# A minibinder interface on an ArnR1-like winged helix-turn-helix domain

## The starting design

The starting design is a 94-residue minibinder that lays its helices 3 and 4 against an ArnR1-like winged helix-turn-helix domain-containing protein from Methanosarcinales.

Target sequence: MRDLIITSNRNYNGDILRKDRSRWEIVQDLLKVTKEEKKVKKTRIMQGAYLDWRNFQRYFVFLLEEGLIENCDSNCYEITKRGEELIRRLDQVDEILNRKV

Starting design: ESFREVAERLLEALREHASSEEMEELLDLFERNLDEFEEALEEGGGEPFQEFYRDIFEDIIDDLLETGSPEKVRRLAEVFKELREDLFRVIREQ

In silico complex, binder last:
Amino acid sequence: MRDLIITSNRNYNGDILRKDRSRWEIVQDLLKVTKEEKKVKKTRIMQGAYLDWRNFQRYFVFLLEEGLIENCDSNCYEITKRGEELIRRLDQVDEILNRKV
Amino acid sequence: ESFREVAERLLEALREHASSEEMEELLDLFERNLDEFEEALEEGGGEPFQEFYRDIFEDIIDDLLETGSPEKVRRLAEVFKELREDLFRVIREQ
């Protein structure tokens, strides 16, 4: 029944939530935070992308396993070349879809 | 609901709003890219992040549908091909 309606659109209580971001935008934000802050701790990446722990954990595992970010030392993460390439593509998507603002 | 089913519904909605042959050609190109994406997912044998990739592309498609612009569809279709290759490393052959 997919009545998870929550969805789709906005709504009054729970809006679309917090309105925000499509999941590709979340990946974009996570990668940008990691790129801008050298040798960044895991929780700092989460905070910089405004995610709660549960959602963050899923994205973080994805980023590591796909080689978009890598562990540099104990509790230290940084972006990889592949992560930087993905940022450029997501920026192109962003410009096409959301850009006018 | 599988990624193919979602993509087919979205493509059908776009075709119902298509207003020109150019738009229909762009939708065919987009559908082809989605078919290649789905094949890559099936060949990956359940890649552990298959759902994650699907979610990302669903959101891109949803956002594209909100625009309705043939120019944006064409530009995004070109970026989508490269994005797919960057994300999935889907083959470089066959």

On helix 3, binder F49, F52, Y53 and I56 cover a patch around target W24, V27 and F62, while binder D55 and D59 pair with target R23. Helix 4 follows the target's C-terminal helix, with binder L76 and V79 against target V93 and Q92, and binder E82 and D86 forming salt bridges to target R89.

All structures and binding changes described here are computed, and none is measured in the laboratory. Every substitution is in the binder, and each mutant is made from the running best and compared with it.

## The aromatic patch and target R89

The first mutant is F52I/E58Q. Binder F52 rests on target R58, Y59 and F62, whereas binder E58 only grazes target R23. The pair is predicted to render the binder no more or less sticky toward the target, and it is not kept. I52 meets the same partners and Q58 stays peripheral, suggesting that a branched hydrocarbon can stand in for the ring in this pose.

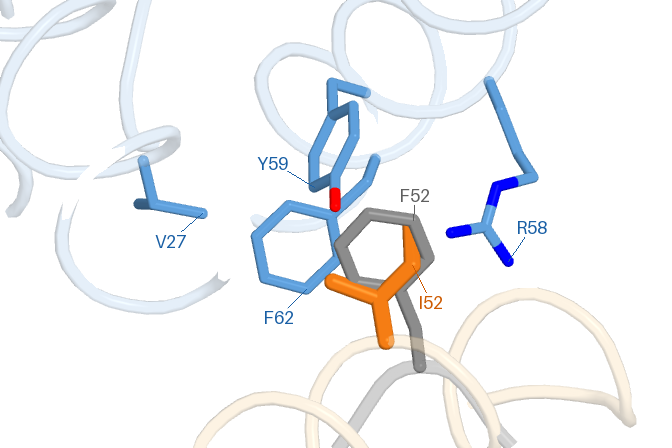
F52I beside target V27, R58, Y59 and F62, with the old side chain gray, the new one orange and target residues blue. Only one of the repeated predictions is pictured each time, with dashes for its possible hydrogen bonds; some don't hold up in repeat predictions, and the text doesn't count them.

E82Q replaces a glutamate that lies against target R89 and forms a salt bridge with it. In comparison to the running best, this binder shows a predicted gain in affinity, and E82Q is carried forward. Q82 hydrogen-bonds to target R89 and Q92, and binder V79 now also touches that arginine. A neutral amide may suit the site because it keeps polar contact without placing another negative charge near binder D86.

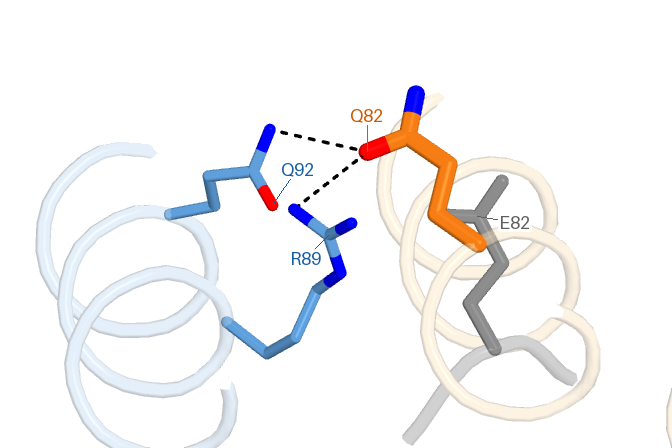
E82Q with target R89 and Q92.

D86N neutralizes an aspartate that pairs with target R89 but also sits near the negative target E85. With D86N, the binder likely ranks alongside the running best, which is retained. N86 merely brushes target E85, so the loss of an attraction and a repulsion may roughly cancel. The pose also shifts, bringing binder F52 onto target W24 and L90 and complicating any local explanation.

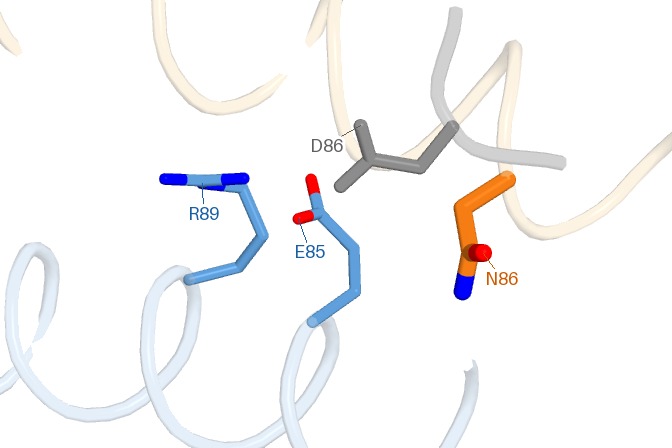
D86N with target E85 and R89.

## The hydrophobic center and its rim

I56L/V79I alters both helices. At this stage binder I56 contacts target W24, and binder V79 contacts target R89 and Q92. Binding is modelled for the double mutant, and the result is a gain over the running best, so both substitutions are kept. L56 reaches target L90 as well as W24, and I79 lies across target Q92, V93 and I96. Broader nonpolar packing is a plausible cause, although the two contributions cannot be separated.

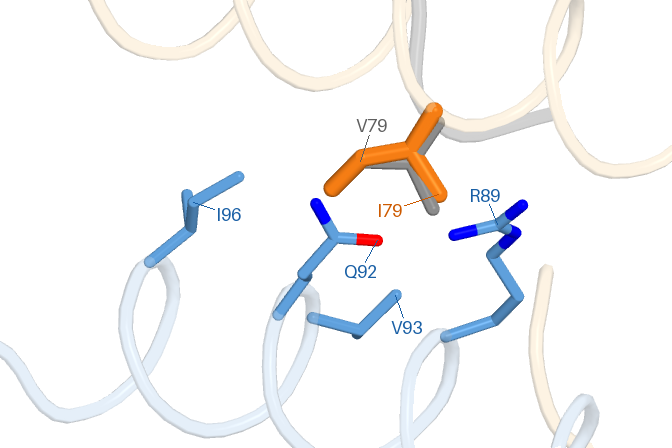
V79I with target R89, Q92, V93 and I96.

D63N/I79V changes an aspartate resting on target L97 and reverses the substitution that reached target V93 and I96. The combination is predicted to make the binder stickier toward the target, and it becomes the running best. N63 adds a hydrogen bond to the backbone of target L97, while V79 retains only target Q92. An amide can donate a hydrogen bond where a carboxylate cannot, which may explain the gain, but it is not tested alone. The extra reach of I79 appears dispensable.

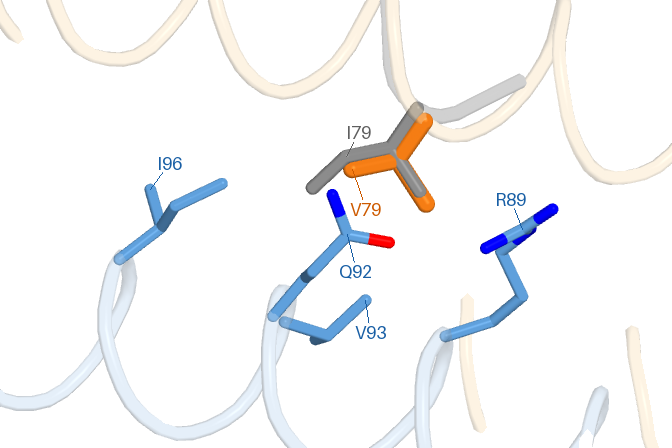
I79V with target R89, Q92, V93 and I96.

D86E lengthens the acid that touches target E85 and pairs with target R89. Relative to the running best, the mutant shows a predicted loss of affinity and is set aside. E86 has the same partners, but the salt bridge from binder R89 to target E85 disappears, as does the hydrogen bond from binder Q82 to target Q92. In this background, the longer side chain may unsettle its polar neighbors.

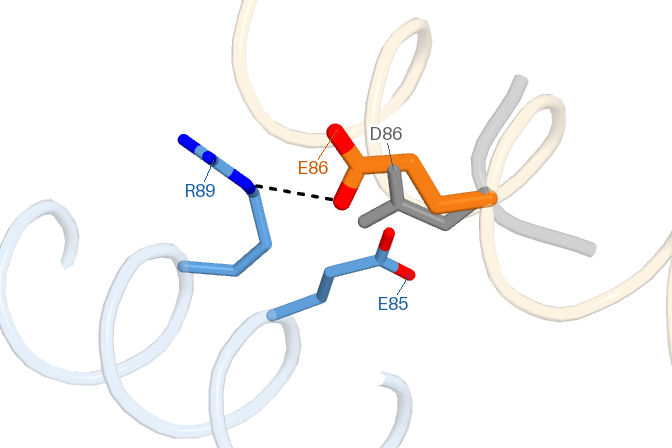
D86E with target E85 and R89.

P48G/L83M/D86E combines that substitution with changes to binder P48, which sits on target F62, and binder L83, which sits on target R89. The triple mutant likely ranks above the running best as a binder, and all three substitutions are carried forward. G48 makes little contact, but the backbone of nearby binder G46 now hydrogen-bonds to target E66, and binder F49 reaches target L68. M83 and E86 both lie against target R89. Removing the proline may let helix 3 settle, and methionine may accommodate the longer acid. No single substitution can be credited, and the effect of D86E seems to depend on its surroundings.

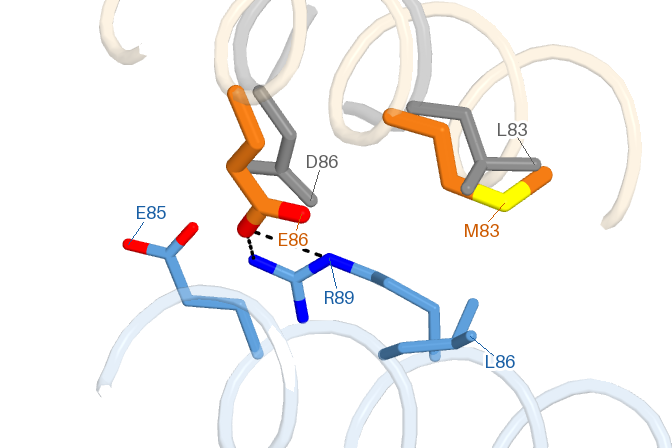
D86E and L83M with target E85, L86 and R89.

## The polar contacts of helix 3

D55H/N63M replaces binder D55, which forms a salt bridge with target R23, and binder N63, which bonds to the backbone of target L97. Binding is computed for this mutant, and the result is a large loss relative to the running best, so it is discarded. H55 and M63 still touch their partners, but neither polar interaction survives, and binder G46 loses its bond to target E66. Contact alone seems a poor replacement for these specific pairings, though either substitution could dominate.

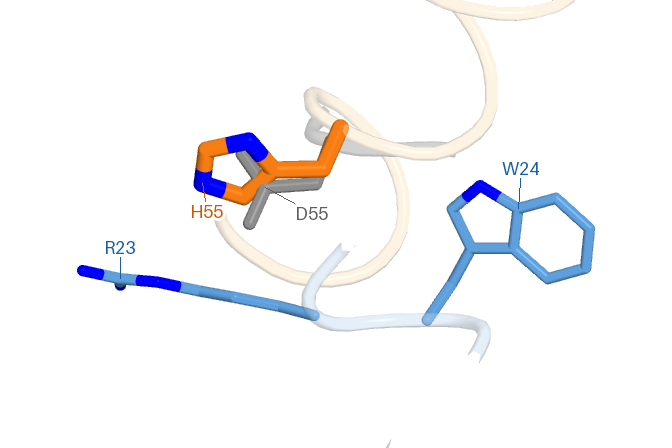
D55H with target R23 and W24.

D59A truncates an aspartate that now hydrogen-bonds to target S22 and W24 and pairs with target R99, while lying near target E25. The substitution is predicted to render the binder less sticky, and it is not kept. A59 still touches target W24 but can make none of the polar interactions. Their value apparently exceeds any repulsion from target E25.

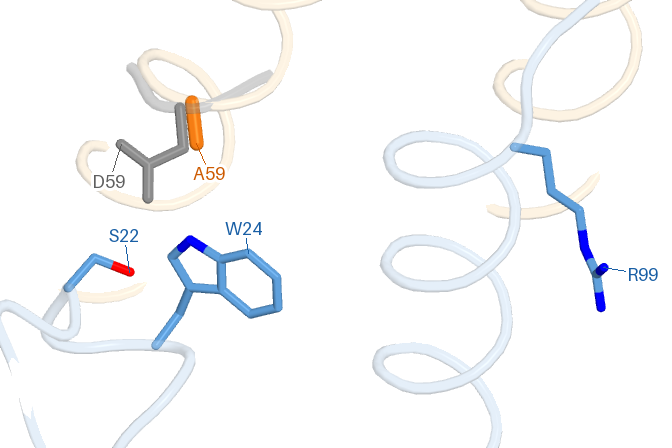
D59A with target S22, W24 and R99.

## The margins of the site

V90S places a hydroxyl near the end of helix 4, where binder V90 leans on target R82. Compared with the running best, the mutant shows a predicted drop in affinity and is dropped. S90 still touches the arginine, and farther away binder D59 loses its packing against target W24. Valine may be the better partner for the hydrocarbon stem of the arginine side chain.

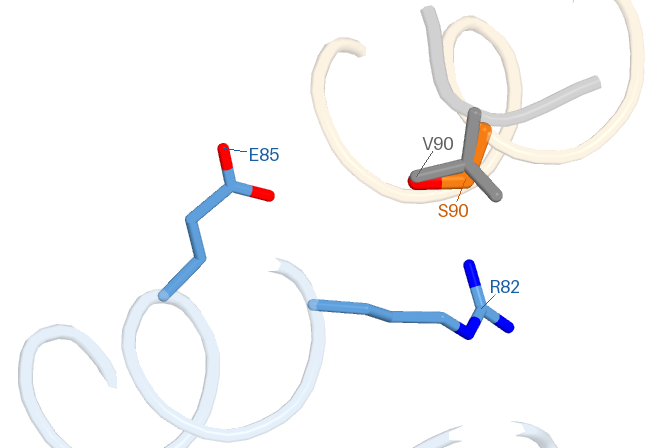
V90S with target R82 and E85.

G46K/R54W/D59H changes the loop glycine bonded to target E66, a helix 3 arginine with no stable target contact, and the aspartate that engages target S22, W24 and R99. With these substitutions, the binder likely ranks far below the running best, which stays in place. No reliable pose emerges, so the new contacts cannot be described. Loss of the aspartate or of glycine's backbone freedom could contribute, but the cause remains unresolved.

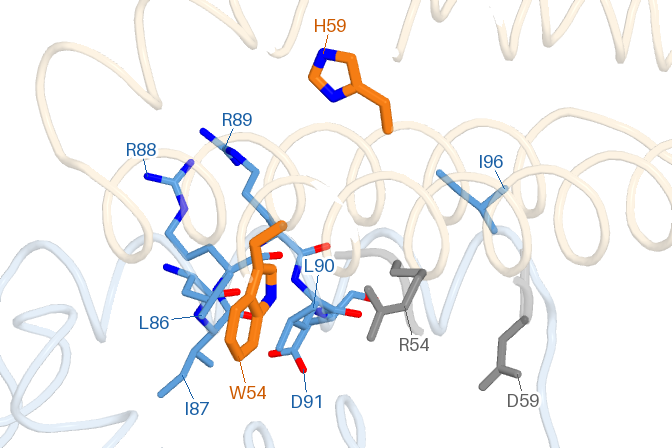
D59H and R54W, with the mutant laid onto the earlier design's pose, shown with target residues including L86, R89, L90 and I96.

## Packing and charge along both helices

Q82E/E86D/L87Q restores the original acids at two positions that contact target R89 and replaces a leucine that only skims target R82. Binding is modelled for this combination, and the result is a loss relative to the running best, so none of it is retained. Both acids form salt bridges with target R89, E82 hydrogen-bonds to target Q92, and Q87 hydrogen-bonds to target R82. These added bonds do not explain the loss, which agrees with the earlier preference for Q82 without isolating it.

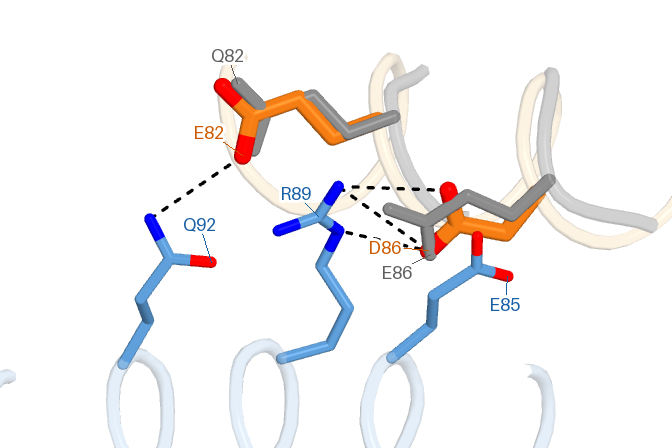
E86D and Q82E with target E85, R89 and Q92.

V79Y/M83R replaces two nonpolar residues that contact target R89, the valine also touching target Q92. The pair is predicted to make the binder far less sticky and is rejected. Y79 spreads onto target V93 and I96 and bonds to the backbone of target R89, but R83 puts a positive charge beside that arginine. Binder K72 and Q82 also lose their contacts with target I96 and R89, respectively. Repulsion, crowding by the ring, or both may be responsible.

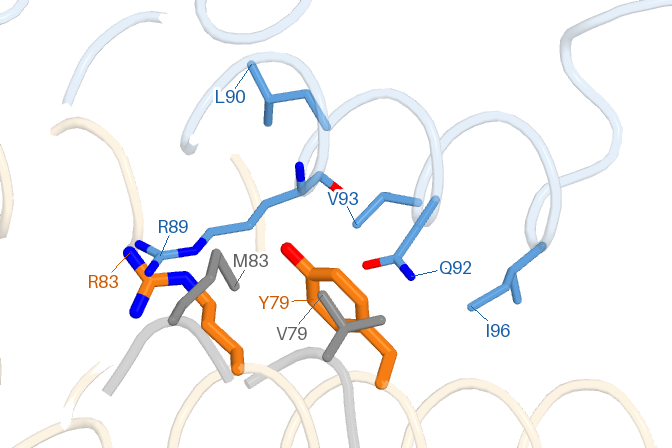
V79Y and M83R with target R89, L90, Q92, V93 and I96.

F52Y/I60V alters binder F52, now enclosed by target W24, V27, F62, L86 and L90, and binder I60, which rests on target V93. In comparison to the running best, this binder shows a large predicted loss of affinity and is not pursued. Y52 keeps target V27 and F62 but trades the tryptophan and both leucines for target R23 and Y59. V60 scarcely reaches the target. The hydroxyl may fit poorly in a nonpolar pocket, and the shorter valine may compound the problem.

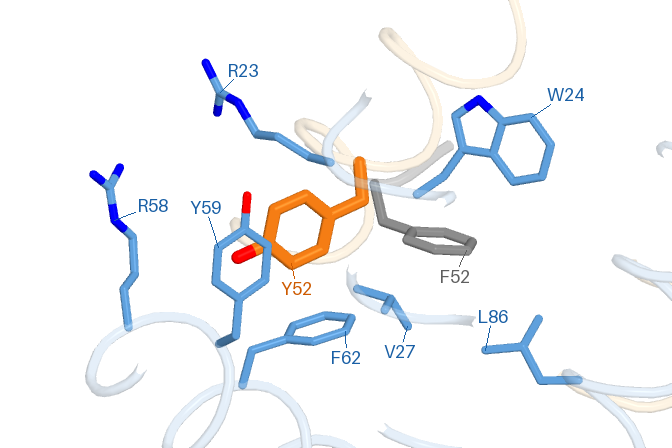
F52Y with target residues including R23, W24, V27, Y59, F62 and L86.

V90E offers an acid to target R82, against which the valine lies. With V90E, the binder likely ranks below the running best, and the valine is kept. E90 does form a salt bridge with the arginine, while binder D59 again loses its packing on target W24. Together with V90S, this suggests that nonpolar contact is worth more here than a polar group, even one of complementary charge.

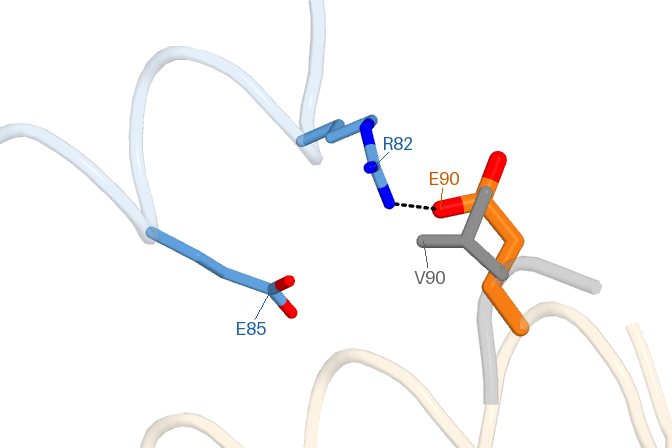
V90E with target R82 and E85.

## Helix 3 from target F62 to target L97

G48F/D59I enlarges a glycine that lightly touches target F62 and E66, and replaces the aspartate bonded to target S22, W24 and R99. The computed result for binding is a large loss relative to the running best, and the mutant is discarded. F48 lies on target Y59 and F62, but binder G46, F49 and F52 lose contacts with target E66, L68 and F62, respectively. I59 touches target W24 and R99 without polar bonds. The ring may displace its neighbors, adding to the cost of removing the aspartate.

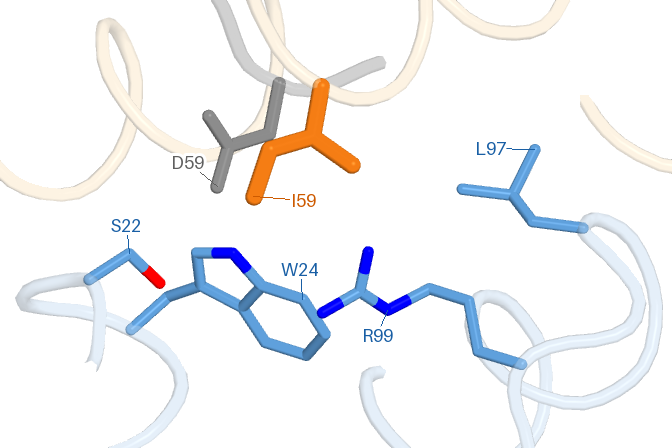
D59I with target S22, W24, L97 and R99.

L56G/N63K removes the side chain that contacts target W24 and L90 and replaces the amide bonded to target L97. The pair is predicted to render the binder much less sticky, and it is not kept. G56 hardly meets target W24, and K63 touches target L97 without the backbone bond. Binder F52 and Y53 make new contacts around target R23 and W24, while binder D59 loses its hydrogen bonds. A gap left by the leucine may disturb helix 3, though the lysine could also contribute.

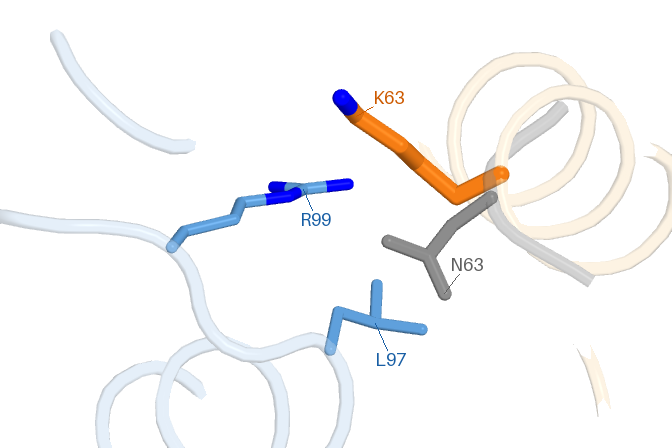
N63K with target L97 and R99.

N63S shortens the same asparagine, which both touches target L97 and bonds to its backbone. Against the running best, the mutant shows a predicted loss of affinity and is set aside. S63 makes only glancing contact, and at the other end of the helix binder G46 and F49 release target E66 and L68. Serine is probably too short to keep the bond. Since methionine and lysine also lack it, both the reach and the amide of asparagine seem to matter.

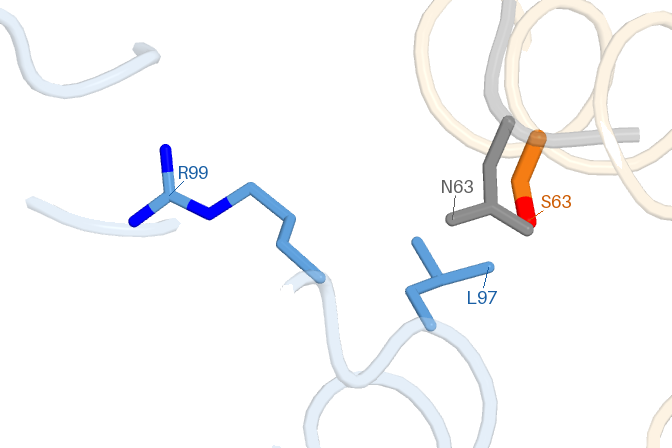
N63S with target L97 and R99.

## What the target wants from a binder

The best design overall carries P48G/I56L/D63N/E82Q/L83M/D86E. Its modelled interface is confident, and it is predicted to bind far better than the starting design.

Final design: ESFREVAERLLEALREHASSEEMEELLDLFERNLDEFEEALEEGGGEGFQEFYRDLFEDIIDNLLETGSPEKVRRLAEVFKQMREELFRVIREQ

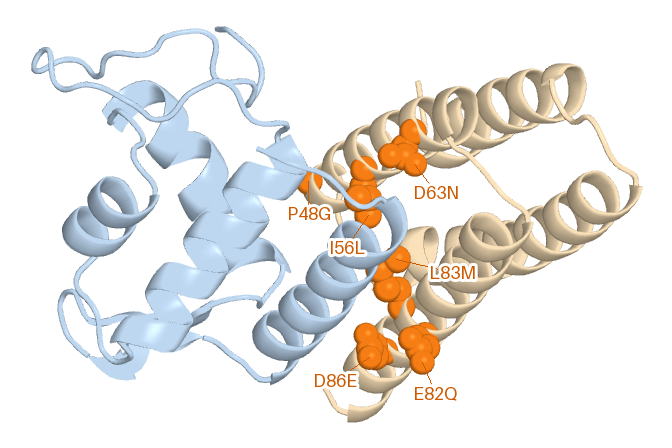
The final complex, with the target pale blue, the binder pale orange and the side chains that differ from the start as orange spheres.

The predictions favor a nonpolar center on helix 3. Binder F52 and L56 cover target W24 and L90, with F49 on target F62 and L68, and I60 on target V93. Around this center they favor specific polar partners: an acid at binder position 55 for target R23, an aspartate at 59 for target S22, W24 and R99, and an asparagine at 63 for the backbone of target L97. Glycines at binder positions 46 and 48 accompany a backbone bond to target E66. Of these preferences, only those at 59 and 63 are supported by single substitutions.

On helix 4, the predictions favor surrounding target R89 with a compact nonpolar residue at binder position 79, a neutral amide at 82 and methionine at 83. Glutamate at 86 is favored only in company with G48 and M83. Binder K72, R75 and L76 cover target I96, and valine at binder position 90 is preferred to serine or glutamate against target R82.

The predictions disfavor removing the polar anchors of helix 3. They also weigh, through combined substitutions, against shrinking the central hydrophobic side chains, adding a hydroxyl at binder position 52, placing rings at 48 or 79, and bringing a positive charge beside target R89. An added salt bridge is no assurance of better predicted binding to this target.